# Reading a nanobody interface on a nucleoid-associated protein

A surface rich in alanine and serine gives a binder little to hold. Methyl groups and hydroxyls project only a short way, and every polar group buried against them has to be compensated for the water it loses. That was the problem posed by this site on a nucleoid-associated protein from Planctomycetota, where a helix lay beside a β-strand, with longer polar and charged side chains around them.

The target sequence, possibly a single domain of the protein, was: MFKGLGNLGNIASMVGKLQEIPQKMQELNDQMRSERVSASSSCNHVEVVMNGIGEVQSVEIAPEILGVGGSEVVAPEDLQHAIRDATNAAGAAAKQLYASAISQLASDMDLNMPGVDGLLTSLTGGNG

The starting nanobody (VHH) was: EVQLVESGGGLVQAGGSLRLFCAASGFSVSDNDMAWLRQAPGKRREWVATIDTDGDTYYADSVKDRFTISRDNAKNTVSLQMNSLKPEDTAIYFCARVLTRDTPRGYLQAYYWGQGTQVTVSS

Structure prediction before any mutation:
């Protein structure tokens, strides 16, 4: 709901900026697809790489825990936990990167009002 | 945009020195733990050094006493001074923003990293 009628120029400027959001969000998402974050499990046997929108780019598992080279194979539960932990940590990093990018976009568009970055995140489906 | 841009790589003779630079944009290096990682051909990416927000520094055993990580908050940059270089230091070096998340099994290190700069140490 509009409050007041005294500054139609500022309202028109804000509407113009908001109309650019779909293209700016597409550009941001395309940039985020080119970004890389990674995390490794605490044992350093599993590394997961994601892009900035949370798509897994690679999963590396150390060959020695799979028995390559005669090493004893780790328990399946330990490998499953390592994969989950590395994946979740990489996912959290991707979310943090995306949230930072959203905040920067809001700042660049001069949308520094309370709640705007949350609104932008909600429109994109991100969790920032 | 959010970017990490590494520079200063090149070819250097064993025993020589090289200084890498990392320019950060889109976030402040003073508010983040920052790191250098490296990846030799055919090898997994490995951690080299970290500088935390308090300015304390940490190094992998293989580079301790030879490499020095530093930060310039005014320029928003991180540097890696590499002395007494060896052929095994040959790698692509990545500047990284360190991200950490608690898990049921403890803290994990997560990294956002740049495109890297090549360092080649000839014998």
């Amino acid at each position: 709901m509009f409050k007041g009628l005294g500054n139609l120029g500022n309202i028109a400027s804000m509407v113009g900026k908001l109309q650019e959001i779909p293209q700016k969000m597409q550009e941001l998402n395309d940039q985020m697809r080119s970004e890389r974050v990674s995390a490794s499990s605490s044992c350093n046997h599993v590394e997961v790489v994601m892009n900035g929108i949370g798509e897994v780019q690679s999963v590396e598992i150390a060959p020695e825990i799979l028995g390559v080279g005669g090493s004893e194979v780790v328990a399946p539960e330990d490998l499953q936990h390592a994969i989950r932990d590395a994946t979740n940590a990489a996912g959290a990093a991707a979310k943090q990167l995306y949230a930072s990018a959203i905040s920067q976009l809001a700042s660049d568009m001069d949308l520094n009002m309370p709640g705007v970055d949350g609104l932008l995140t909600s429109l994109t489906g991100g969790n920032g | 945009e959010v970017q990490l841009v590494e520079s200063g790589g090149g070819l250097v003779q064993a025993g020589g020195s090289l200084r890498l630079f990392c320019a950060a944009s889109g976030f402040s290096v003073s508010d983040n733990d920052m790191a250098w990682l490296r990846q030799a051909p055919g090898k997994r990416r490995e951690w080299v050094a970290t500088i935390d927000t308090d300015g304390d520094t940490y190094y992998a055993d293989s580079v301790k006493d030879r490499f020095t990580i530093s930060r310039d908050n005014a320029k928003n940059t991180v540097s890696l001074q590499m002395n007494s270089l060896k052929p095994e230091d040959t790698a692509i070096y990545f500047c990284a923003r360190v991200l950490t998340r608690d898990t049921p099994r403890g803290y994990l290190q997560a990294y956002y990293w740049g495109q890297g700069t090549q360092v080649t140490v000839s014998s």

All structures and outcomes here came from structure prediction, and binding was never measured. Residues are numbered sequentially along each chain, not by an antibody scheme. Each mutant carried one swap in the nanobody and was compared with its parent, the highest-ranking design at that point.

## CDR3 along the helix and strand

The first mutant, R101P in CDR3, ranked higher than the starting design and became the parent. The start could not be placed on the target with confidence, whereas the mutant could, yet its proline made no consistent contact there. Proline may have restrained the loop, or losing a long cationic side chain may have helped, but the contacts did not settle the matter.

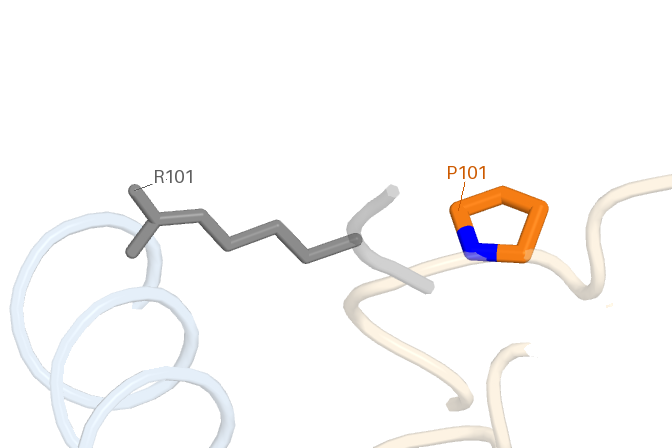
R101P is shown with the old binder laid onto the new pose, the old side chain in gray and the new in orange; target residues, blue in these close-ups, are too distant to appear here. Each close-up shows one of several predicted models, with close polar atoms joined by dashes; the text goes by what most predictions agree on, which may be fewer bonds.

L99G was predicted to destabilize the complex severely. The parent's leucine had rested against A93 on the target helix, and with glycine no reliable binding mode emerged. Glycine both removes a nonpolar side chain and loosens the backbone, and either could have contributed.

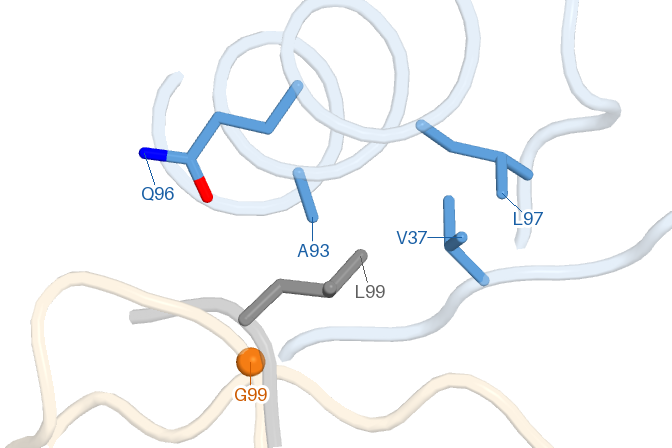
L99G is shown with target residues V37, A93, Q96 and L97.

Valine at the same position, L99V, was computed to be unfavorable, though less so than glycine. Again the leucine contact with target A93 gave way to an uncertain placement. Valine is hydrophobic but shorter than leucine, which suggested that reach mattered as well as nonpolar character.

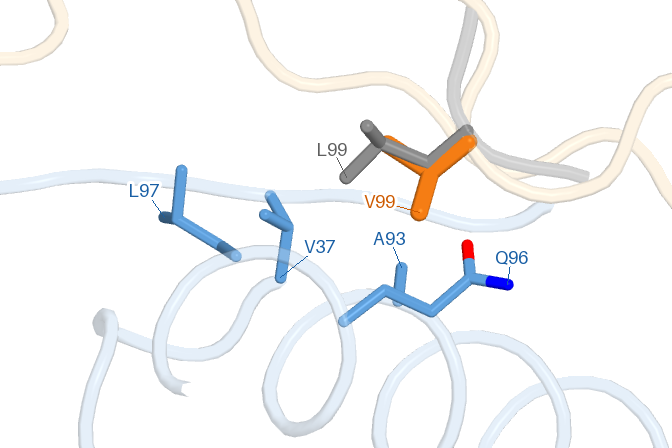
L99V appears beside target residues V37, A93, Q96 and L97.

Farther along CDR3, Y111A ranked far lower than the parent. Y111 had formed a main-chain hydrogen bond with the backbone of target S38, and the alanine mutant had no dependable docked arrangement. Alanine could make that same bond, so the contact alone did not explain the loss. Perhaps the tyrosine helped hold this segment in an extended shape.

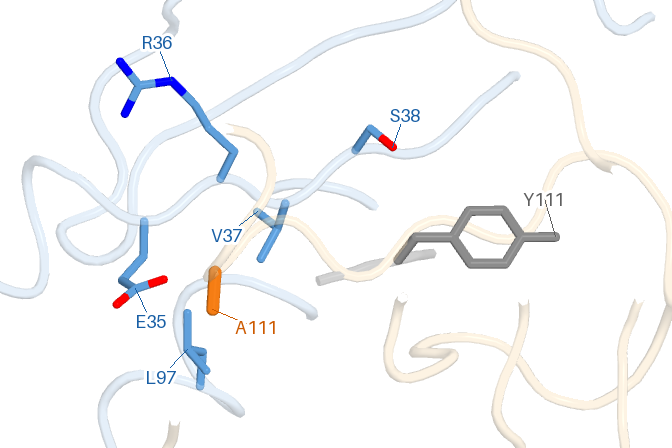
Y111A is laid onto the earlier design's pose, with target residues E35, R36, V37, S38 and L97.

The swap L99F was expected to enhance affinity greatly, and it was carried forward. Where leucine had met only target A93, phenylalanine lay against A93, Q96 and L97. A broad ring plausibly suited the space left above a small alanine, with longer neighbors forming a rim. Elsewhere, nanobody V2 gained a backbone hydrogen bond to target Q31 and a contact with target A101, while nanobody R97 gained a hydrogen bond to target S100.

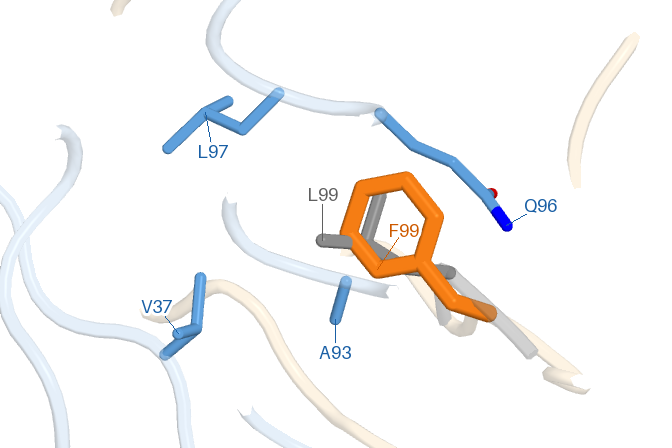
L99F is shown among target residues V37, A93, Q96 and L97.

With Q109M the ranking was essentially unchanged, and glutamine stayed. It had only grazed target A39 and S40, and methionine brushed those residues and S38 just as lightly. Apparently neither side chain was buried enough for its polarity to matter.

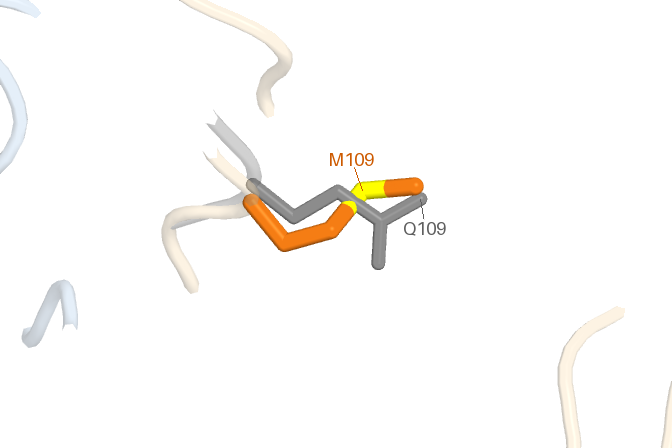
Q109M is shown with no target residue near enough to be drawn.

## CDR1 and the helix around target Q104

In CDR1, G26D was computed to be strongly unfavorable. Glycine had made glancing contact with target S100 and Q104, and aspartate kept only a faint touch on Q104. Nanobody V2, meanwhile, lost its backbone hydrogen bond to target Q31 and its contacts with S100 and A101. A side chain at position 26 may have displaced the nanobody's N-terminus.

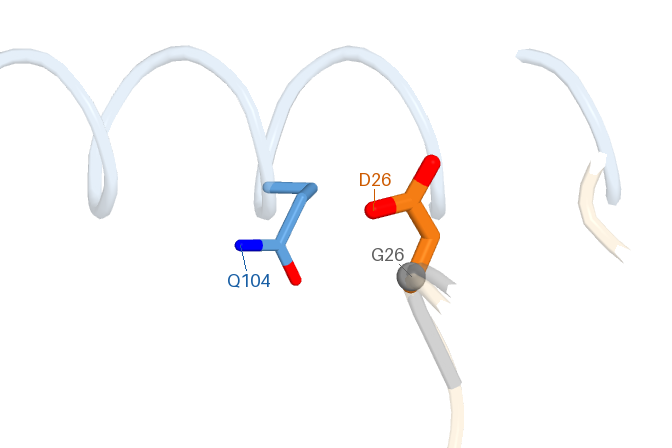
G26D is shown next to target Q104.

The histidine mutant, G26H, also ranked far lower. Histidine leaned on target Q104 and hydrogen-bonded to it, and nanobody W113 picked up contacts with target V37, S38 and V49. The same V2 interactions disappeared, however, and the additions evidently did not compensate. Since a largely neutral residue also fared badly, aspartate's charge was unlikely to be the whole problem.

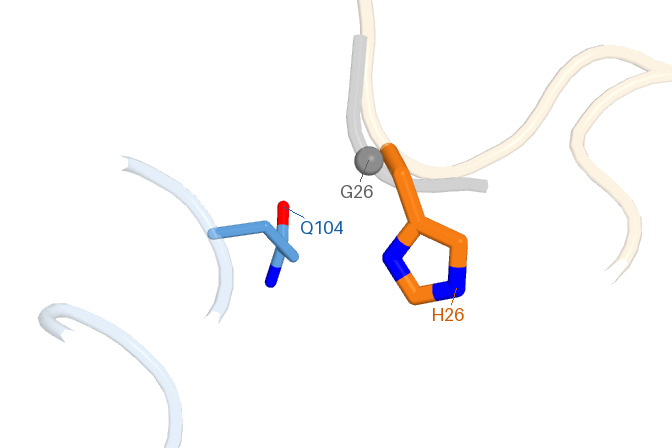
G26H is shown next to target Q104.

## Loop contacts across the strand and helix

Back in CDR3, A110I was expected to reduce affinity sharply. The alanine had sat against target A39, and with isoleucine the complex could no longer be modelled with confidence. Two alanines in contact imply a close approach, which probably left no room for a bulky, β-branched side chain.

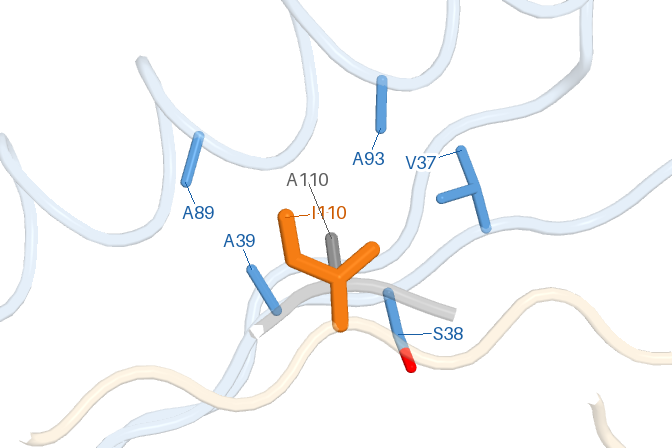
A110I is shown with target residues V37, S38, A39, A89 and A93.

T100L ranked lower than the parent. Threonine had no persistent partner on the target, while leucine reached target A89. Nanobody R44 also gained a salt bridge with target E64, Q109 a main-chain hydrogen bond with target S40, and W113 a contact with target S38. In exchange, P101 lost the contact it had by then made with target A89, and L108 came away from target S42 and D85. The leucine seemed to compete with its neighbor for the same patch, at a cost to the rest of the loop.

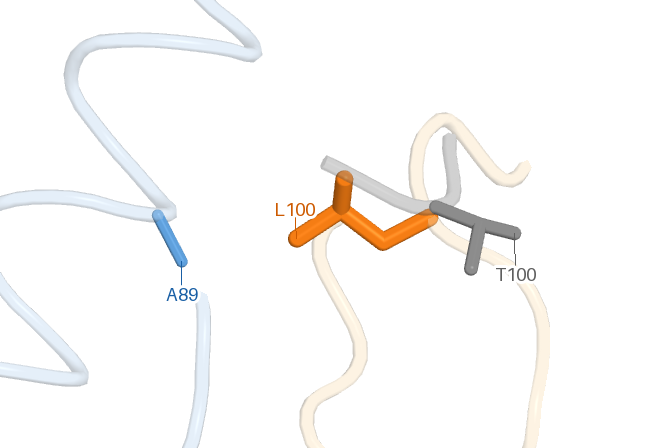
T100L is shown beside target A89.

The CDR1 swap G26Q was predicted to destabilize the complex markedly. Glutamine settled against target Q104, which glycine had merely skimmed. Nanobody E1 gained a backbone hydrogen bond to target Q31 and Q3 met target L97, but V2 again lost its hold on Q31, S100 and A101. Acidic, aromatic and amide side chains had now all produced that loss, suggesting that glycine's small size or backbone freedom let V2 sit in place.

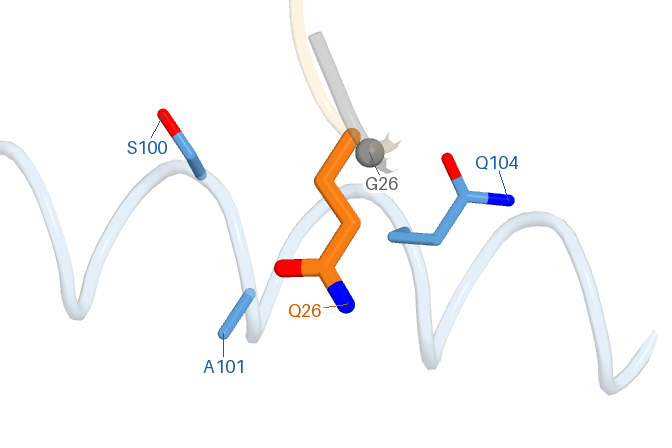
G26Q appears with target residues S100, A101 and Q104.

Y111L was computed to be highly unfavorable. Leucine preserved the main-chain hydrogen bond with target S38, and nanobody E1 even gained a hydrogen bond and close contact with target Q31, so the contacts did not account for the result. Taken with the alanine mutant, it hinted that tyrosine supported the nanobody's own loop structure in a way that neither aliphatic residue could.

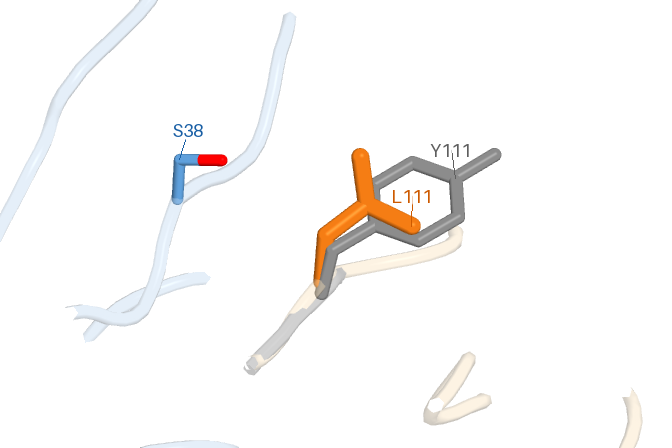
Y111L is shown beside target S38.

## CDR3 over the helix alanines

P101E was predicted to stabilize the complex, and this mutant became the parent. Glutamate lay against target A89 and A92, as proline had in the outgoing parent, and nanobody T103 gained a contact with target D85. The glutamate formed no salt bridge. Its methylenes may have covered the alanines while a freer backbone let the loop adjust. Proline's rigidity was therefore not essential, and the earlier gain may have owed more to removing arginine.

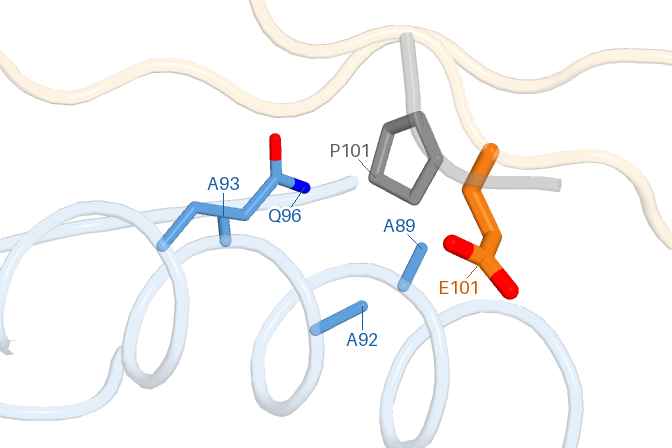
P101E is shown with target residues A89, A92, A93 and Q96.

Against this parent, F99I ranked lower. Both side chains touched target A93 and Q96, so the identity of the partners did not explain the difference. A flat ring probably covered them more fully than a branched chain, consistent with phenylalanine outranking leucine, and leucine outranking valine and glycine.

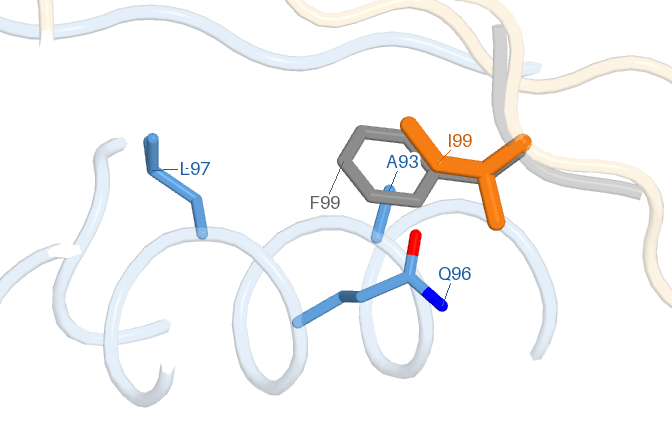
F99I is shown with target residues A93, Q96 and L97.

## The base and tip of CDR3

For Y112S, affinity was expected to fall steeply. The tyrosine had hydrogen-bonded to target E35 and nestled against E35, V37 and L97, spanning strand and helix. With serine, no trustworthy placement remained. Serine retains a hydroxyl, but presumably had neither the reach for E35 nor the surface to cover the hydrophobic residues.

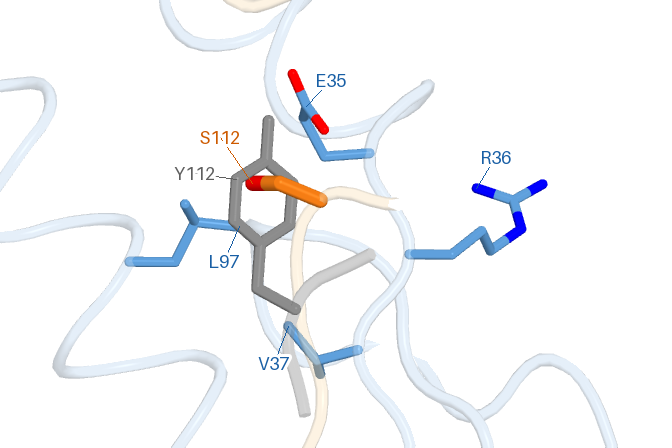
Y112S is shown among target residues E35, R36, V37 and L97.

At the loop's tip, P104K was computed to be about neutral and was not kept. Proline had lightly brushed target D85, and lysine found no lasting partner despite that nearby acid. Nanobody R105 gained a hydrogen bond to target H81 while L108 lost its contact with target S42, changes that may have offset each other.

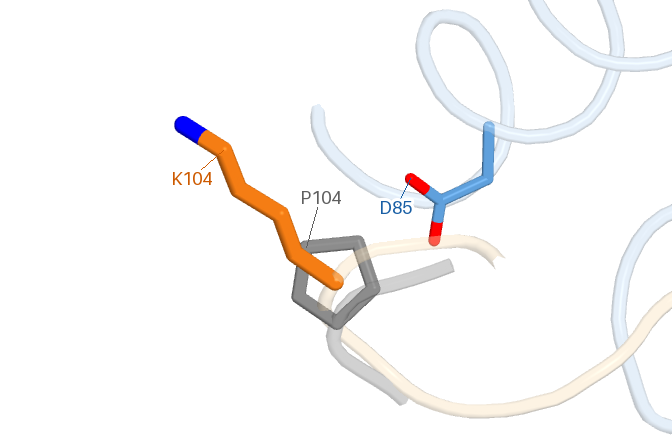
P104K is shown near target D85.

R97A, at the base of the loop, ranked far lower than the parent. Arginine had hydrogen-bonded to target S100, and the alanine mutant could not be positioned reliably. Losing that bond may have contributed, although an arginine here can also brace CDR3, and this swap did not separate the two roles.

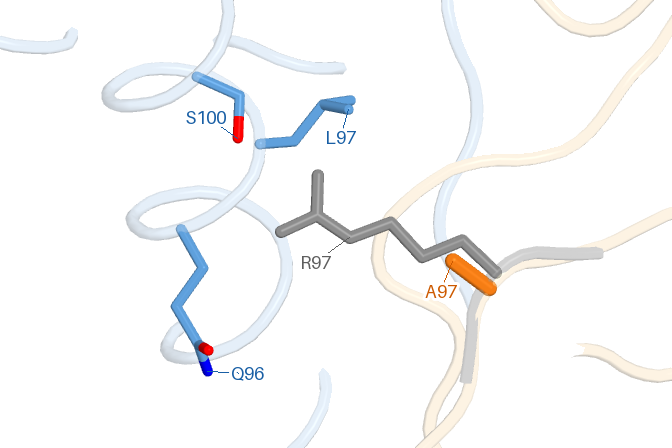
R97A is laid onto the earlier design's pose, with target residues Q96, L97 and S100.

## The interface as a whole

The best design was the P101E mutant, which ranked far higher than the start and had a confidently predicted interface. It differed from the start by L99F and R101E, the latter reached by way of proline.

Its sequence was: EVQLVESGGGLVQAGGSLRLFCAASGFSVSDNDMAWLRQAPGKRREWVATIDTDGDTYYADSVKDRFTISRDNAKNTVSLQMNSLKPEDTAIYFCARVFTEDTPRGYLQAYYWGQGTQVTVSS

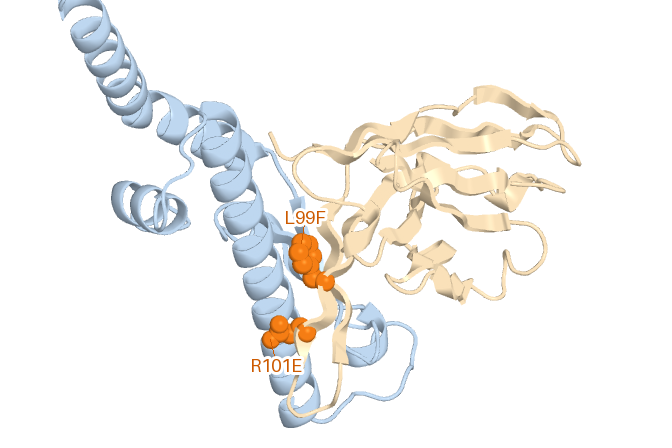
The whole final complex is shown with the target in pale blue, the binder in pale orange and the side chains that differ from the start as orange spheres.

Along the target helix, the predictions favored a binder with phenylalanine at 99 over A93 and Q96, arginine at 97 reaching S100, and glutamate at 101 against A89 and A92. Along the target strand, they favored a small alanine at 110 facing A39, tyrosine at 111 with its backbone paired to S38, and tyrosine at 112 bridging E35, V37 and L97. Glycine was preferred at 26, apparently because it let nanobody V2 stay against the target.

The final model also joined nanobody R44, R45 and R105 by salt bridges to target E64, E47 and D85, respectively, although R105 lay close to the like-charged target R84. Nanobody L108 rested among target S41, S42, D85 and A89, and W113 paired its backbone with target R36. None of these binder positions was varied, so their preferences remained untested.

Positions 104 and 109 tolerated the swaps tried without benefit. The predictions argued against adding bulk at 26 or 110, placing leucine at 100, trimming the side chains at 97, 99, 111 or 112, and accepting new contacts at the expense of those made by V2 or the CDR3 loop.